Client: My target is a clan AA aspartic protease from Armatimonas sp., possibly just one domain of it.

Target sequence: MRISGSVSALSAEVTLSLVLSAGNRRDVAFVVDTGFLGALALPEADLERLGWRVFGQTEATLADGSSCTTLVYEARVAWGEGVLRVAALAMGDRPLLGTALLEECHLGIDFTEGGTVQITPLTR

Starting nanobody: QVQLVESGGGLVQAGGSLRLSCAASGFTRRTYFLYWYRQAPGKEREWVAAIDYIFGVTEYADSVKGRFTISRDNAKNTVYLQMNSLKPEDTAVYYCYVPGNGGYWGQGTQVTVSA

A model of the two together, with the target as the first chain:
């Protein structure tokens, strides 16, 4: 499994193939955010258009240390040979990929304009 | 490789309690949802409860709300279903299920609630 993307304006982005509730797929760019400990976060407006169900809600801690209640969606994302079902938080203004999906992966980033971003499994 | 193993089933009188466990192994990451389903003889499998392993958000079928509690122990990679105030209609084989990658089912554990 390999997920790839590029750096633009020092933002490391990868494209994930989302599996919508209707069964079709949509490629979406995600910023790789190693400070985000969840799996995915997307703006709520984006999540409303994807057709995934709301699983529940949780409290998320914002950068200023305050908390907010946010919806948790049951996301479907193509990952390797299959489709994962992972929690997606309805928050922020850009899609984020967090460290929960990076468990047991190597993340390589060349921080220059157009530089390579690669996510590959660790071999153990 | 990937395994889900249920345990904790048994015979119990109505009004009693049981705690089921689902031990998960072989998963690369701990980012999954885990569902409990049950199947009574001659009936279709029905959903009972679910938990999001990252945040611990839980969801319950109406028939078990207030009586069943799902929880997780991240260190042991294990999900529990605490079943209180059991009724004869709770009699079934209970399965844990992790969706995605074609889906993974445990082998099931029998719960029998006598009147």
């Amino acid at each position: 499994m390999r997920i790839s993307g590029s750096v633009s304006a020092l933002s490391a982005e990868v494209t994930l193939s989302l599996v919508l509730s209707a069964g079709n797929r949509r490629d979406v760019a995600f910023v790789v955010d190693t400070g985000f400990l969840g799996a995915l976060a997307l703006p709520e407006a984006d999540l409303e258009r994807l057709g995934w169900r709301v699983f529940g809600q949780t409290e998320a801690t914002l950068a200023d240390g305050s908390s907010c209640t946010t919806l948790v969606y049951e996301a479907r994302v193509a990952w390797g040979e299959g489709v994962l079902r992972v929690a997606a938080l309805a928050m922020g203004d850009r899609p984020l990929l967090g460290t929960a999906l990076l468990e047991e992966c190597h993340l390589g980033i060349d921080f220059t304009e157009g530089g390579t971003v690669q996510i590959t499994p660790l071999t153990r | 490789q990937v395994q889900l193993v249920e345990s904790g089933g048994g015979l119990v009188q109505a009004g009693g309690s049981l705690r089921l466990s689902c031990a998960a192994s072989g998963f690369t990451r701990r980012t999954y949802f885990l569902y409990w389903y049950r199947q009574a003889p001659g009936k279709e499998r029905e959903w009972v409860a679910a938990i999001d392993y990252i945040f611990g958000v839980t969801e319950y079928a109406d028939s078990v709300k207030g009586r069943f509690t799902i929880s997780r122990d991240n260190a042991k990679n294990t999900v529990y279903l605490q079943m209180n105030s059991l009724k004869p209609e709770d009699t079934a084989v209970y399965y844990c299920y992790v969706p995605g990658n074609g889906g993974y089912w445990g082998q099931g554990t029998q719960v029998t609630v006598s009147a």

What is the site like?

Consultant: It spans strands, a short helix and nearby loops, mixing hydrophobic and charged side chains. Numbering runs sequentially along each chain, without an antibody scheme. All structures and binding effects here are computed estimates, untested by experiment.

Client: I'm planning to introduce Tyr35Glu in the binder's CDR1. What happens to binding?

Consultant: Predicted binding decreases sharply. Tyr35 hydrogen-bonds to target Glu74, and the variant has no reliable pose. Glutamate probably sets one negative charge against another.

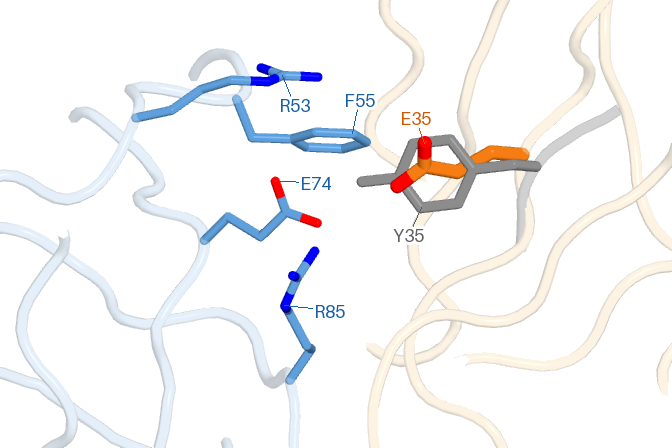
Tyr35Glu near target Phe55, Glu74 and Arg85, with the old side chain gray, the new one orange and target residues blue. In every panel, a dashed line is a polar contact in that particular model; the text goes by what most predictions agree on, which may be fewer bonds.

Client: How's binding affected by Ile54Arg in CDR2?

Consultant: Very negatively, in the prediction. Ile54 rests against target Ala39 and Ala100, while the arginine variant finds no convincing placement. That small nonpolar patch seems ill suited to a long, charged side chain.

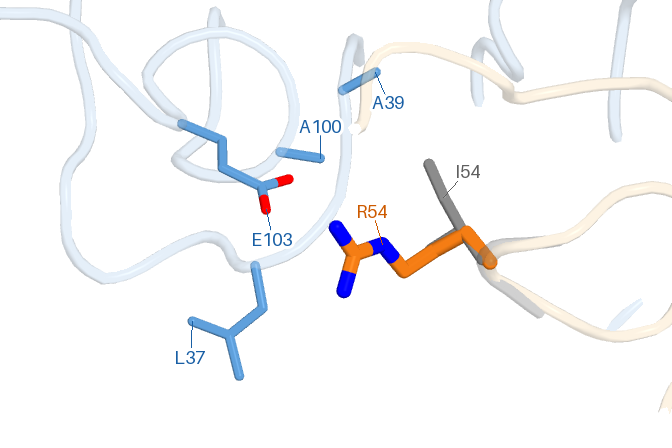
Ile54Arg near target Ala39 and Ala100.

Client: Is Arg29Tyr in CDR1 a gain-of-affinity substitution?

Consultant: No, it greatly reduces predicted affinity. Arg29 lies against target Trp79, Leu101 and Glu103; with tyrosine, the pose becomes uncertain. A flexible, positive side chain may suit this acidic neighborhood better than a ring.

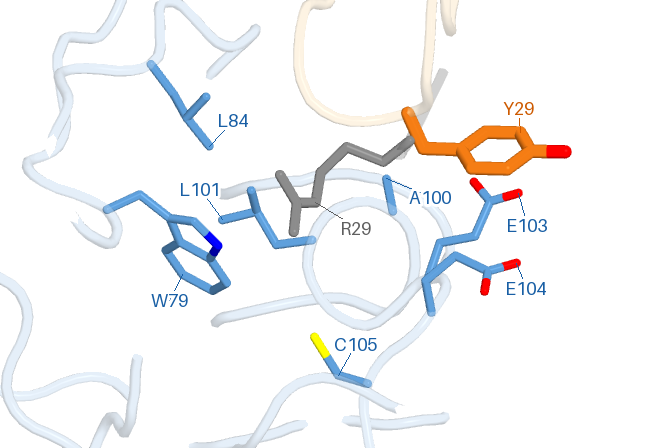
Arg29Tyr near target Trp79, Leu101 and Glu103.

Client: Does Thr31Arg in CDR1 do anything to binding at all?

Consultant: Yes, it weakens modeled binding. Thr31 touches target Ala100, but arginine finds no lasting partner. Despite some new contacts nearby, binder Arg29 leaves target Leu101 and Glu103, and binder Arg30 loses its backbone hydrogen bond to Glu103. The extra bulk may displace the loop.

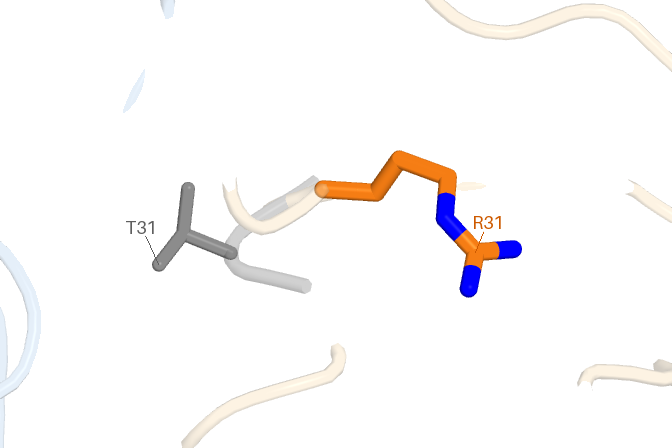
Thr31Arg, with the old binder laid onto the new pose and no target residue close enough to draw.

Client: Predict the direction in which Tyr32Asn in CDR1, with Phe55Tyr and Val57Ile in CDR2, shifts affinity.

Consultant: Upward; predicted affinity rises, and this variant becomes the incumbent. Where Tyr32 only grazed target Arg85, Asn32 hydrogen-bonds to the backbone of Arg85 and Ala87 and touches Val86. Binder Tyr55 keeps target Ala87 and trades Leu89 for Thr58 and Val72. Ile57 adds target Gln57 and Val72 to valine's contacts with Phe55 and Gly56. Binder Arg30 also replaces Arg29 against target Trp79 and Leu101. No single edit can take the credit.

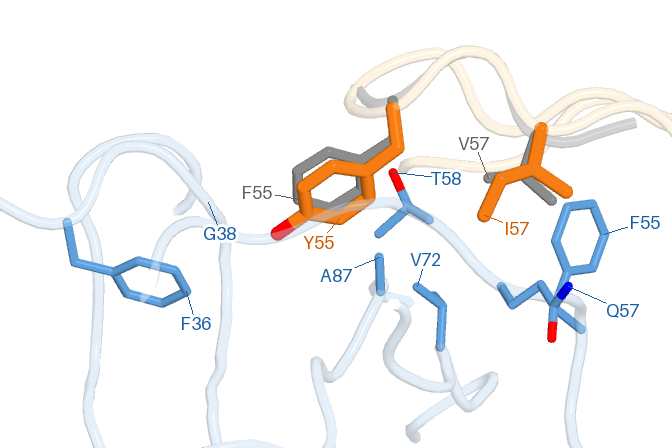
Val57Ile and Phe55Tyr near target Phe55, Gln57, Thr58, Val72 and Ala87.

Client: I'm planning Gly100Asn in CDR3. What happens?

Consultant: Predicted binding increases greatly, giving a new incumbent. Glycine hardly reaches target Val83 and Arg85. Asparagine leans on Leu84 and hydrogen-bonds to the Arg85 backbone, as binder Asn32 lets go of it. A short amide appears well matched to this exposed strand. Elsewhere, binder Arg29 reaches target Glu104, Arg30 bonds to the target Leu101 backbone, and Tyr55 touches target Leu89.

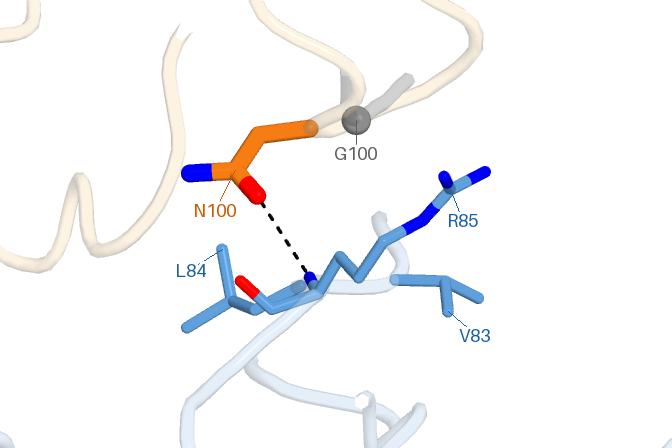
Gly100Asn beside target Val83, Leu84 and Arg85.

Client: How's binding affected by Asn101Leu in CDR3?

Consultant: Negatively, by a wide predicted margin. Leucine keeps the backbone pairing with target Val83 and adds contact with Gly82 and Leu84, but cannot make asparagine's side-chain hydrogen bond to the Val83 backbone. That bond seems worth more than the added nonpolar contact.

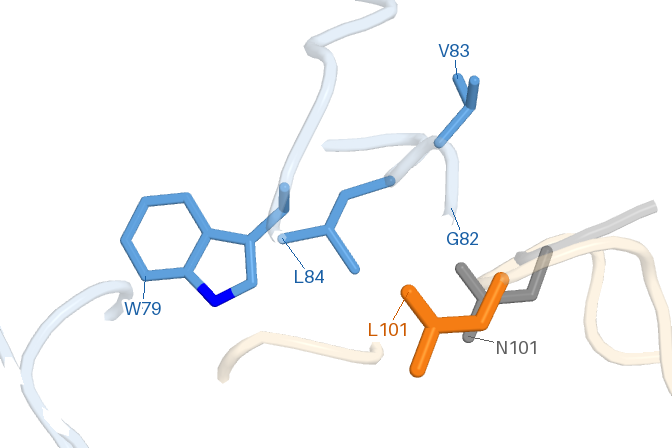
Asn101Leu near target Gly82, Val83 and Leu84.

Client: Is Arg30Phe in CDR1, with Pro99Glu and Asn101Leu in CDR3, a gain-of-affinity combination?

Consultant: No, predicted affinity falls steeply. Phe30 covers target Trp79, Leu84 and Leu101 as arginine does, but lacks its hydrogen bonds to the backbone of Leu101 and Glu103. Pro99 simply rests on target Arg85, whereas Glu99 forms salt bridges with Arg76 and Arg85. Binder Leu101 again lacks the side-chain bond to target Val83. This variant alone cannot apportion the loss.

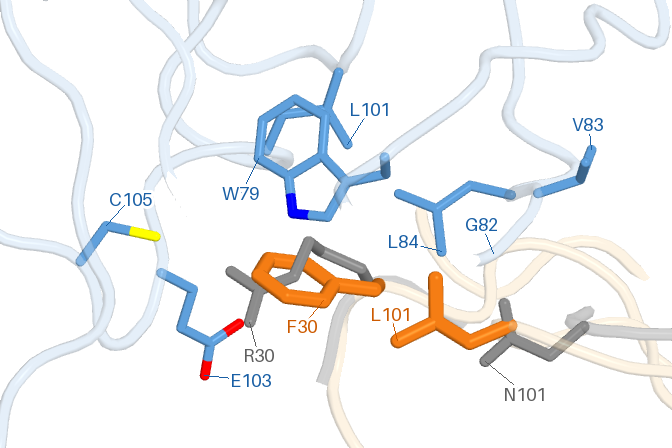
Arg30Phe and Asn101Leu near target Trp79, Val83, Leu84, Leu101 and Glu103.

Client: Does combining Asn32Gln, Pro99Glu and Asn101Leu do anything to binding?

Consultant: Yes, it weakens predicted binding. Gln32 preserves asparagine's contact with target Val86 and its bond to the Ala87 backbone. Binder Glu99 and Leu101 behave as before, while CDR1 rearranges its contacts around target Glu103. The contacts don't clearly explain why this costs less than Asn101Leu alone.

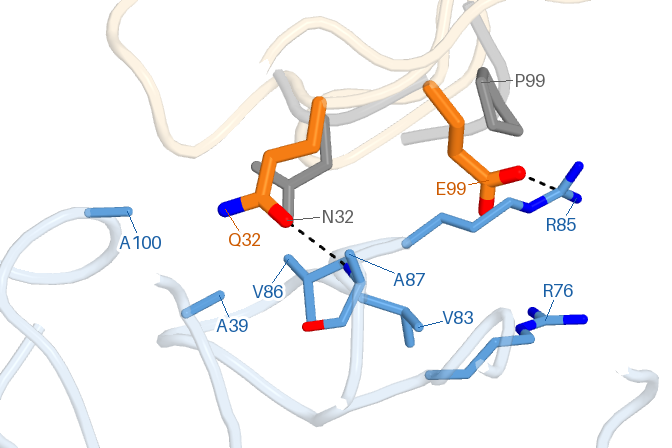
Asn32Gln and Pro99Glu near target Arg76, Arg85, Val86 and Ala87.

Client: Predict which way Pro99Glu alone shifts affinity.

Consultant: Downward; affinity likely drops a long way. Both salt bridges, to target Arg76 and Arg85, appear again, but binder Asn100 loses its bond to the Arg85 backbone even as Asn32 regains one. Proline's rigidity may hold CDR3 in shape, and exposed salt bridges often repay little of the cost of shedding water.

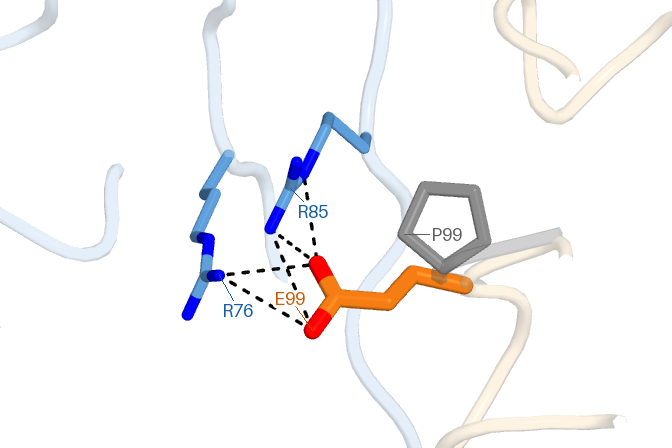
Pro99Glu beside target Arg76 and Arg85.

Client: I'm planning Arg30Phe by itself. What happens to binding?

Consultant: It decreases sharply in the model. Arginine lies across target Trp79, Leu84 and Leu101 while bonding to the backbone. Here phenylalanine only brushes Val86, Leu101 and Glu103. The position seems to need both reach and hydrogen-bond donors.

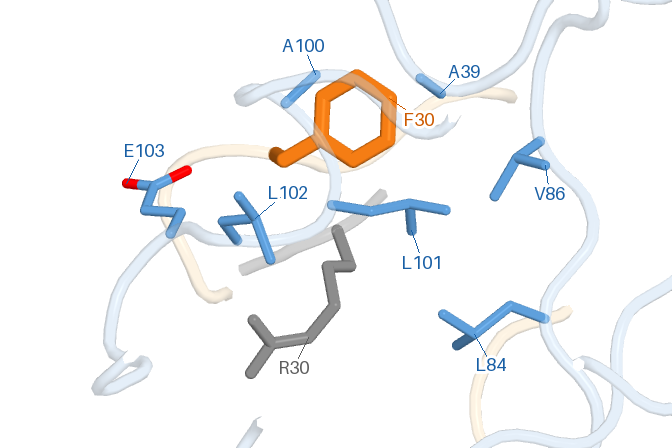
Arg30Phe near target Leu84, Val86, Leu101 and Glu103.

Client: How's binding affected by Ile57Thr?

Consultant: Very negatively, by prediction. Isoleucine spans target Phe55, Gly56, Gln57 and Val72, whereas threonine retains only Phe55. A smaller, more polar side chain probably covers this surface too poorly.

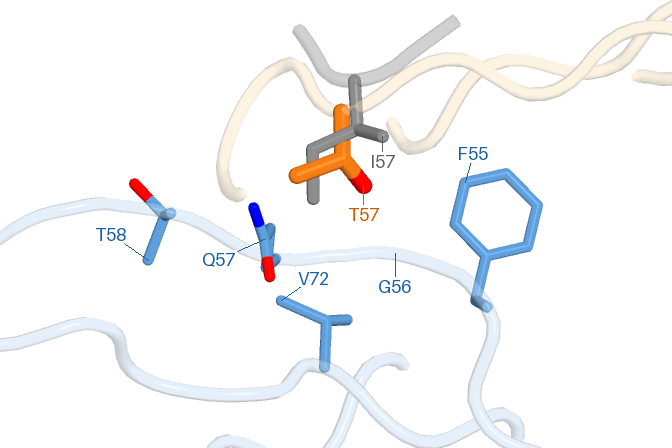
Ile57Thr near target Phe55, Gly56, Gln57 and Val72.

Client: Is Arg30Ile a gain-of-affinity substitution?

Consultant: No, it greatly reduces expected affinity. Isoleucine keeps target Leu84 and Leu101 but loses Trp79 and arginine's hydrogen bonds. Binder Asn101 also loses its backbone pairing with target Val83. Hydrophobic contact alone again looks insufficient.

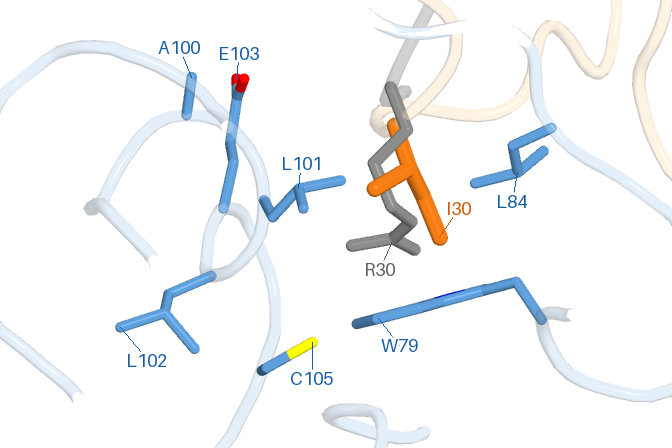
Arg30Ile near target Trp79, Leu84, Leu101 and Glu103.

Client: Does Tyr55His do anything to binding?

Consultant: Yes, the model has it weakening. Histidine keeps target Thr58 and Leu89 but gives up tyrosine's contacts with Val72 and Ala87, and binder Ile54 leaves target Ala39. The smaller ring may fill the space less well.

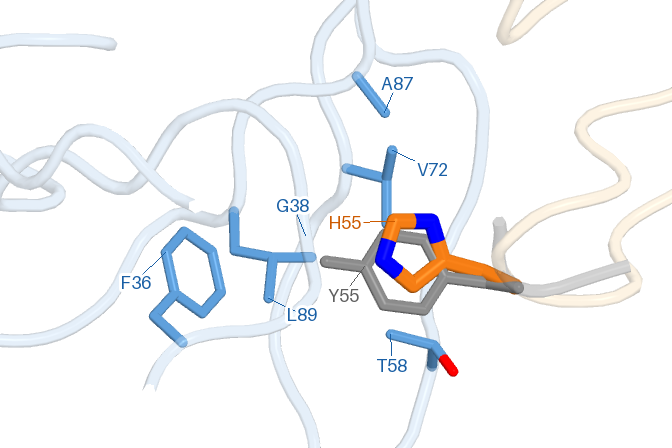
Tyr55His near target Thr58, Val72, Ala87 and Leu89.

Client: Predict the direction for Tyr55Phe.

Consultant: Downward; predicted affinity drops steeply. Phenylalanine touches the same target residues as tyrosine, Thr58, Val72, Ala87 and Leu89, although binder Ile54 again leaves target Ala39. The contacts don't explain so large a loss. Since histidine costs less, a polar group on the ring may matter, but no hydrogen bond is evident.

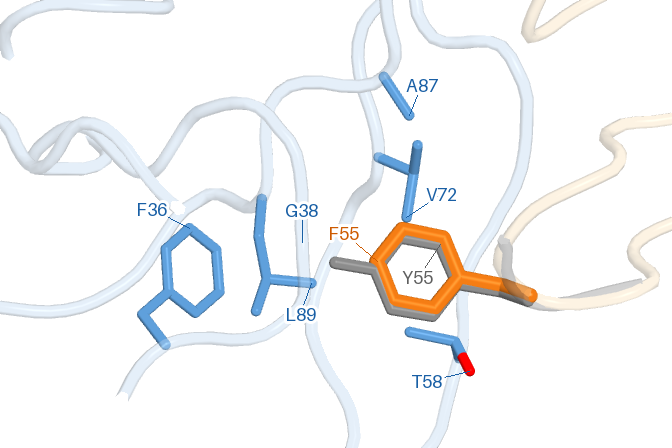
Tyr55Phe near target Thr58, Val72, Ala87 and Leu89.

Client: I'm planning Arg30Ser, Asn32Gln and Asn101Leu together. What happens?

Consultant: Predicted binding decreases greatly. Of arginine's broad footprint, serine retains only a faint touch on target Leu84. Gln32 keeps target Val86 but this time misses the Ala87 backbone, and binder Leu101 lacks the side-chain bond to target Val83. Any of these losses could contribute.

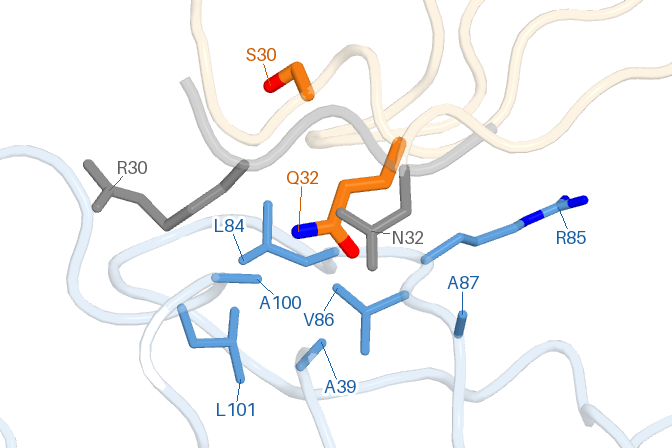
Arg30Ser and Asn32Gln near target Leu84, Val86, Ala87 and Leu101, with the old binder laid onto the new pose.

Client: How's binding affected by Glu59Ile in CDR2?

Consultant: Positively, in the prediction, so this becomes the incumbent. Glu59 forms a salt bridge with target Arg53 in the starting design, but by this stage it merely grazes target Phe55. Isoleucine settles against that ring, probably exchanging an underused charge for hydrophobic contact.

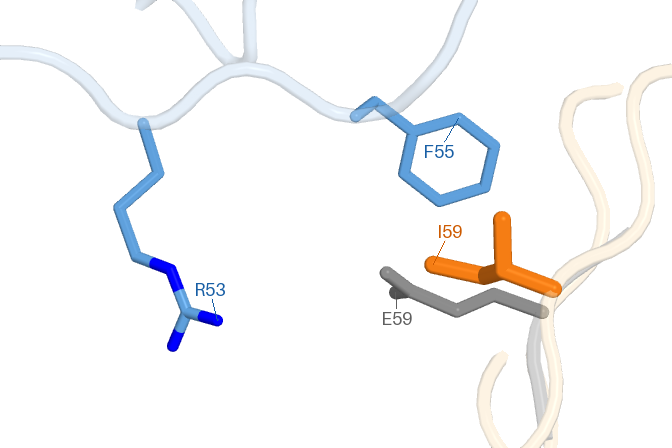
Glu59Ile near target Arg53 and Phe55.

Client: With Ile59 in place, is Tyr55His a gain-of-affinity substitution?

Consultant: No, it again reduces predicted affinity. Histidine keeps target Val72 and Leu89 but loses Thr58. Binder Ile54 leaves target Ala39, and Ile57 leaves target Gly56 and Gln57, suggesting that tyrosine helps seat its CDR2 neighbors.

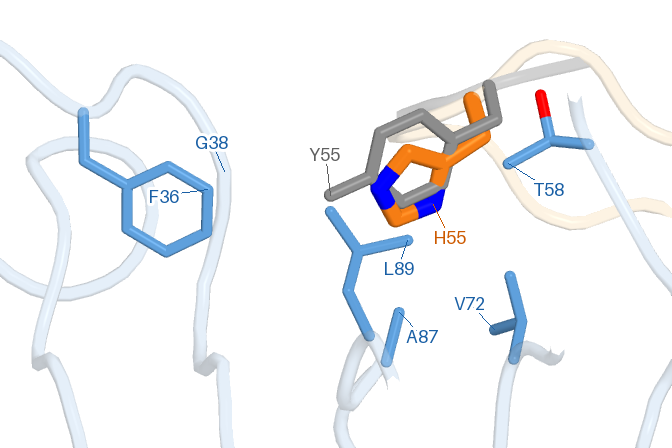
Tyr55His near target Thr58, Val72 and Leu89.

Client: Does combining Arg30Tyr, Tyr35Phe and Asn101Leu do anything to binding?

Consultant: Yes, it greatly weakens predicted binding, and the nanobody adopts a different pose. Tyr30 has no stable partner. Phe35, lacking the hydroxyl that bonds to target Glu74, lies against Phe55, Val86 and Ala87. Binder Leu101 moves from target Val83 to Trp79 and Cys105. Losing these polar anchors together may be what lets the binder shift.

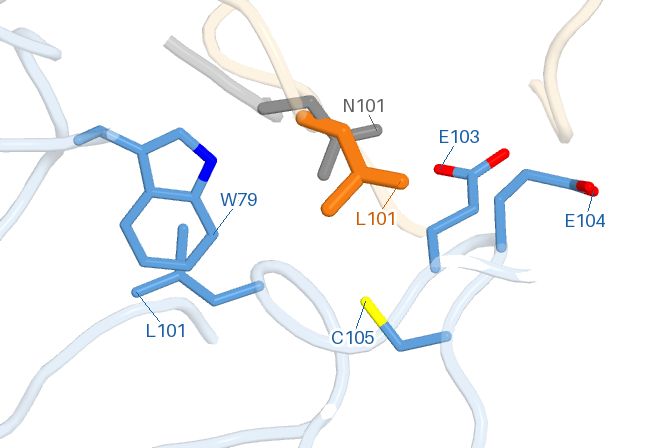
Asn101Leu near target Trp79 and Cys105, with the old binder laid onto the new pose.

Client: Which design comes out best overall?

Consultant: The incumbent carrying Tyr32Asn, Phe55Tyr, Val57Ile, Glu59Ile and Gly100Asn. Its predicted binding is far better than the starting design's, and its interface is confidently modeled.

Final sequence: QVQLVESGGGLVQAGGSLRLSCAASGFTRRTNFLYWYRQAPGKEREWVAAIDYIYGITIYADSVKGRFTISRDNAKNTVYLQMNSLKPEDTAVYYCYVPNNGGYWGQGTQVTVSA

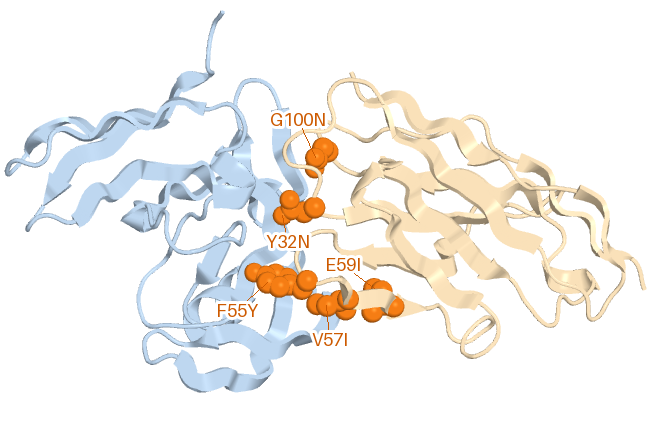
The whole final complex, with the target pale blue, the binder pale orange and side chains that differ from the start as orange spheres.

Client: So what does this target want from a binder?

Consultant: The predictions favor hydrogen bonds to its exposed backbone, flanked by close hydrophobic contact. Binder Asn100 and Asn101 supply short amides for target Arg85 and Val83. Asn32 does likewise for Ala87, though its contribution is never isolated. Arg30 supplies a long side chain that covers target Trp79 and Leu84 while bonding to the backbone of Leu101 and Glu103. Arg29 sits by target Glu103 and Glu104, and Tyr35 offers its hydroxyl to Glu74.

Around target Phe55, the predictions favor binder Ile57 and Ile59 alongside the unedited Phe33. They also favor Ile54 against the target's alanines, Tyr55 against Thr58, Val72 and Leu89, and proline at binder position 99.

They disfavor arginine at binder positions 31 and 54, glutamate at 35 and 99, threonine at 57, and phenylalanine or histidine at 55. They also argue against giving up Arg29, Arg30 or Asn101 for a ring or a purely hydrophobic side chain. Here, an added salt bridge or extra contact does not by itself mean better predicted binding.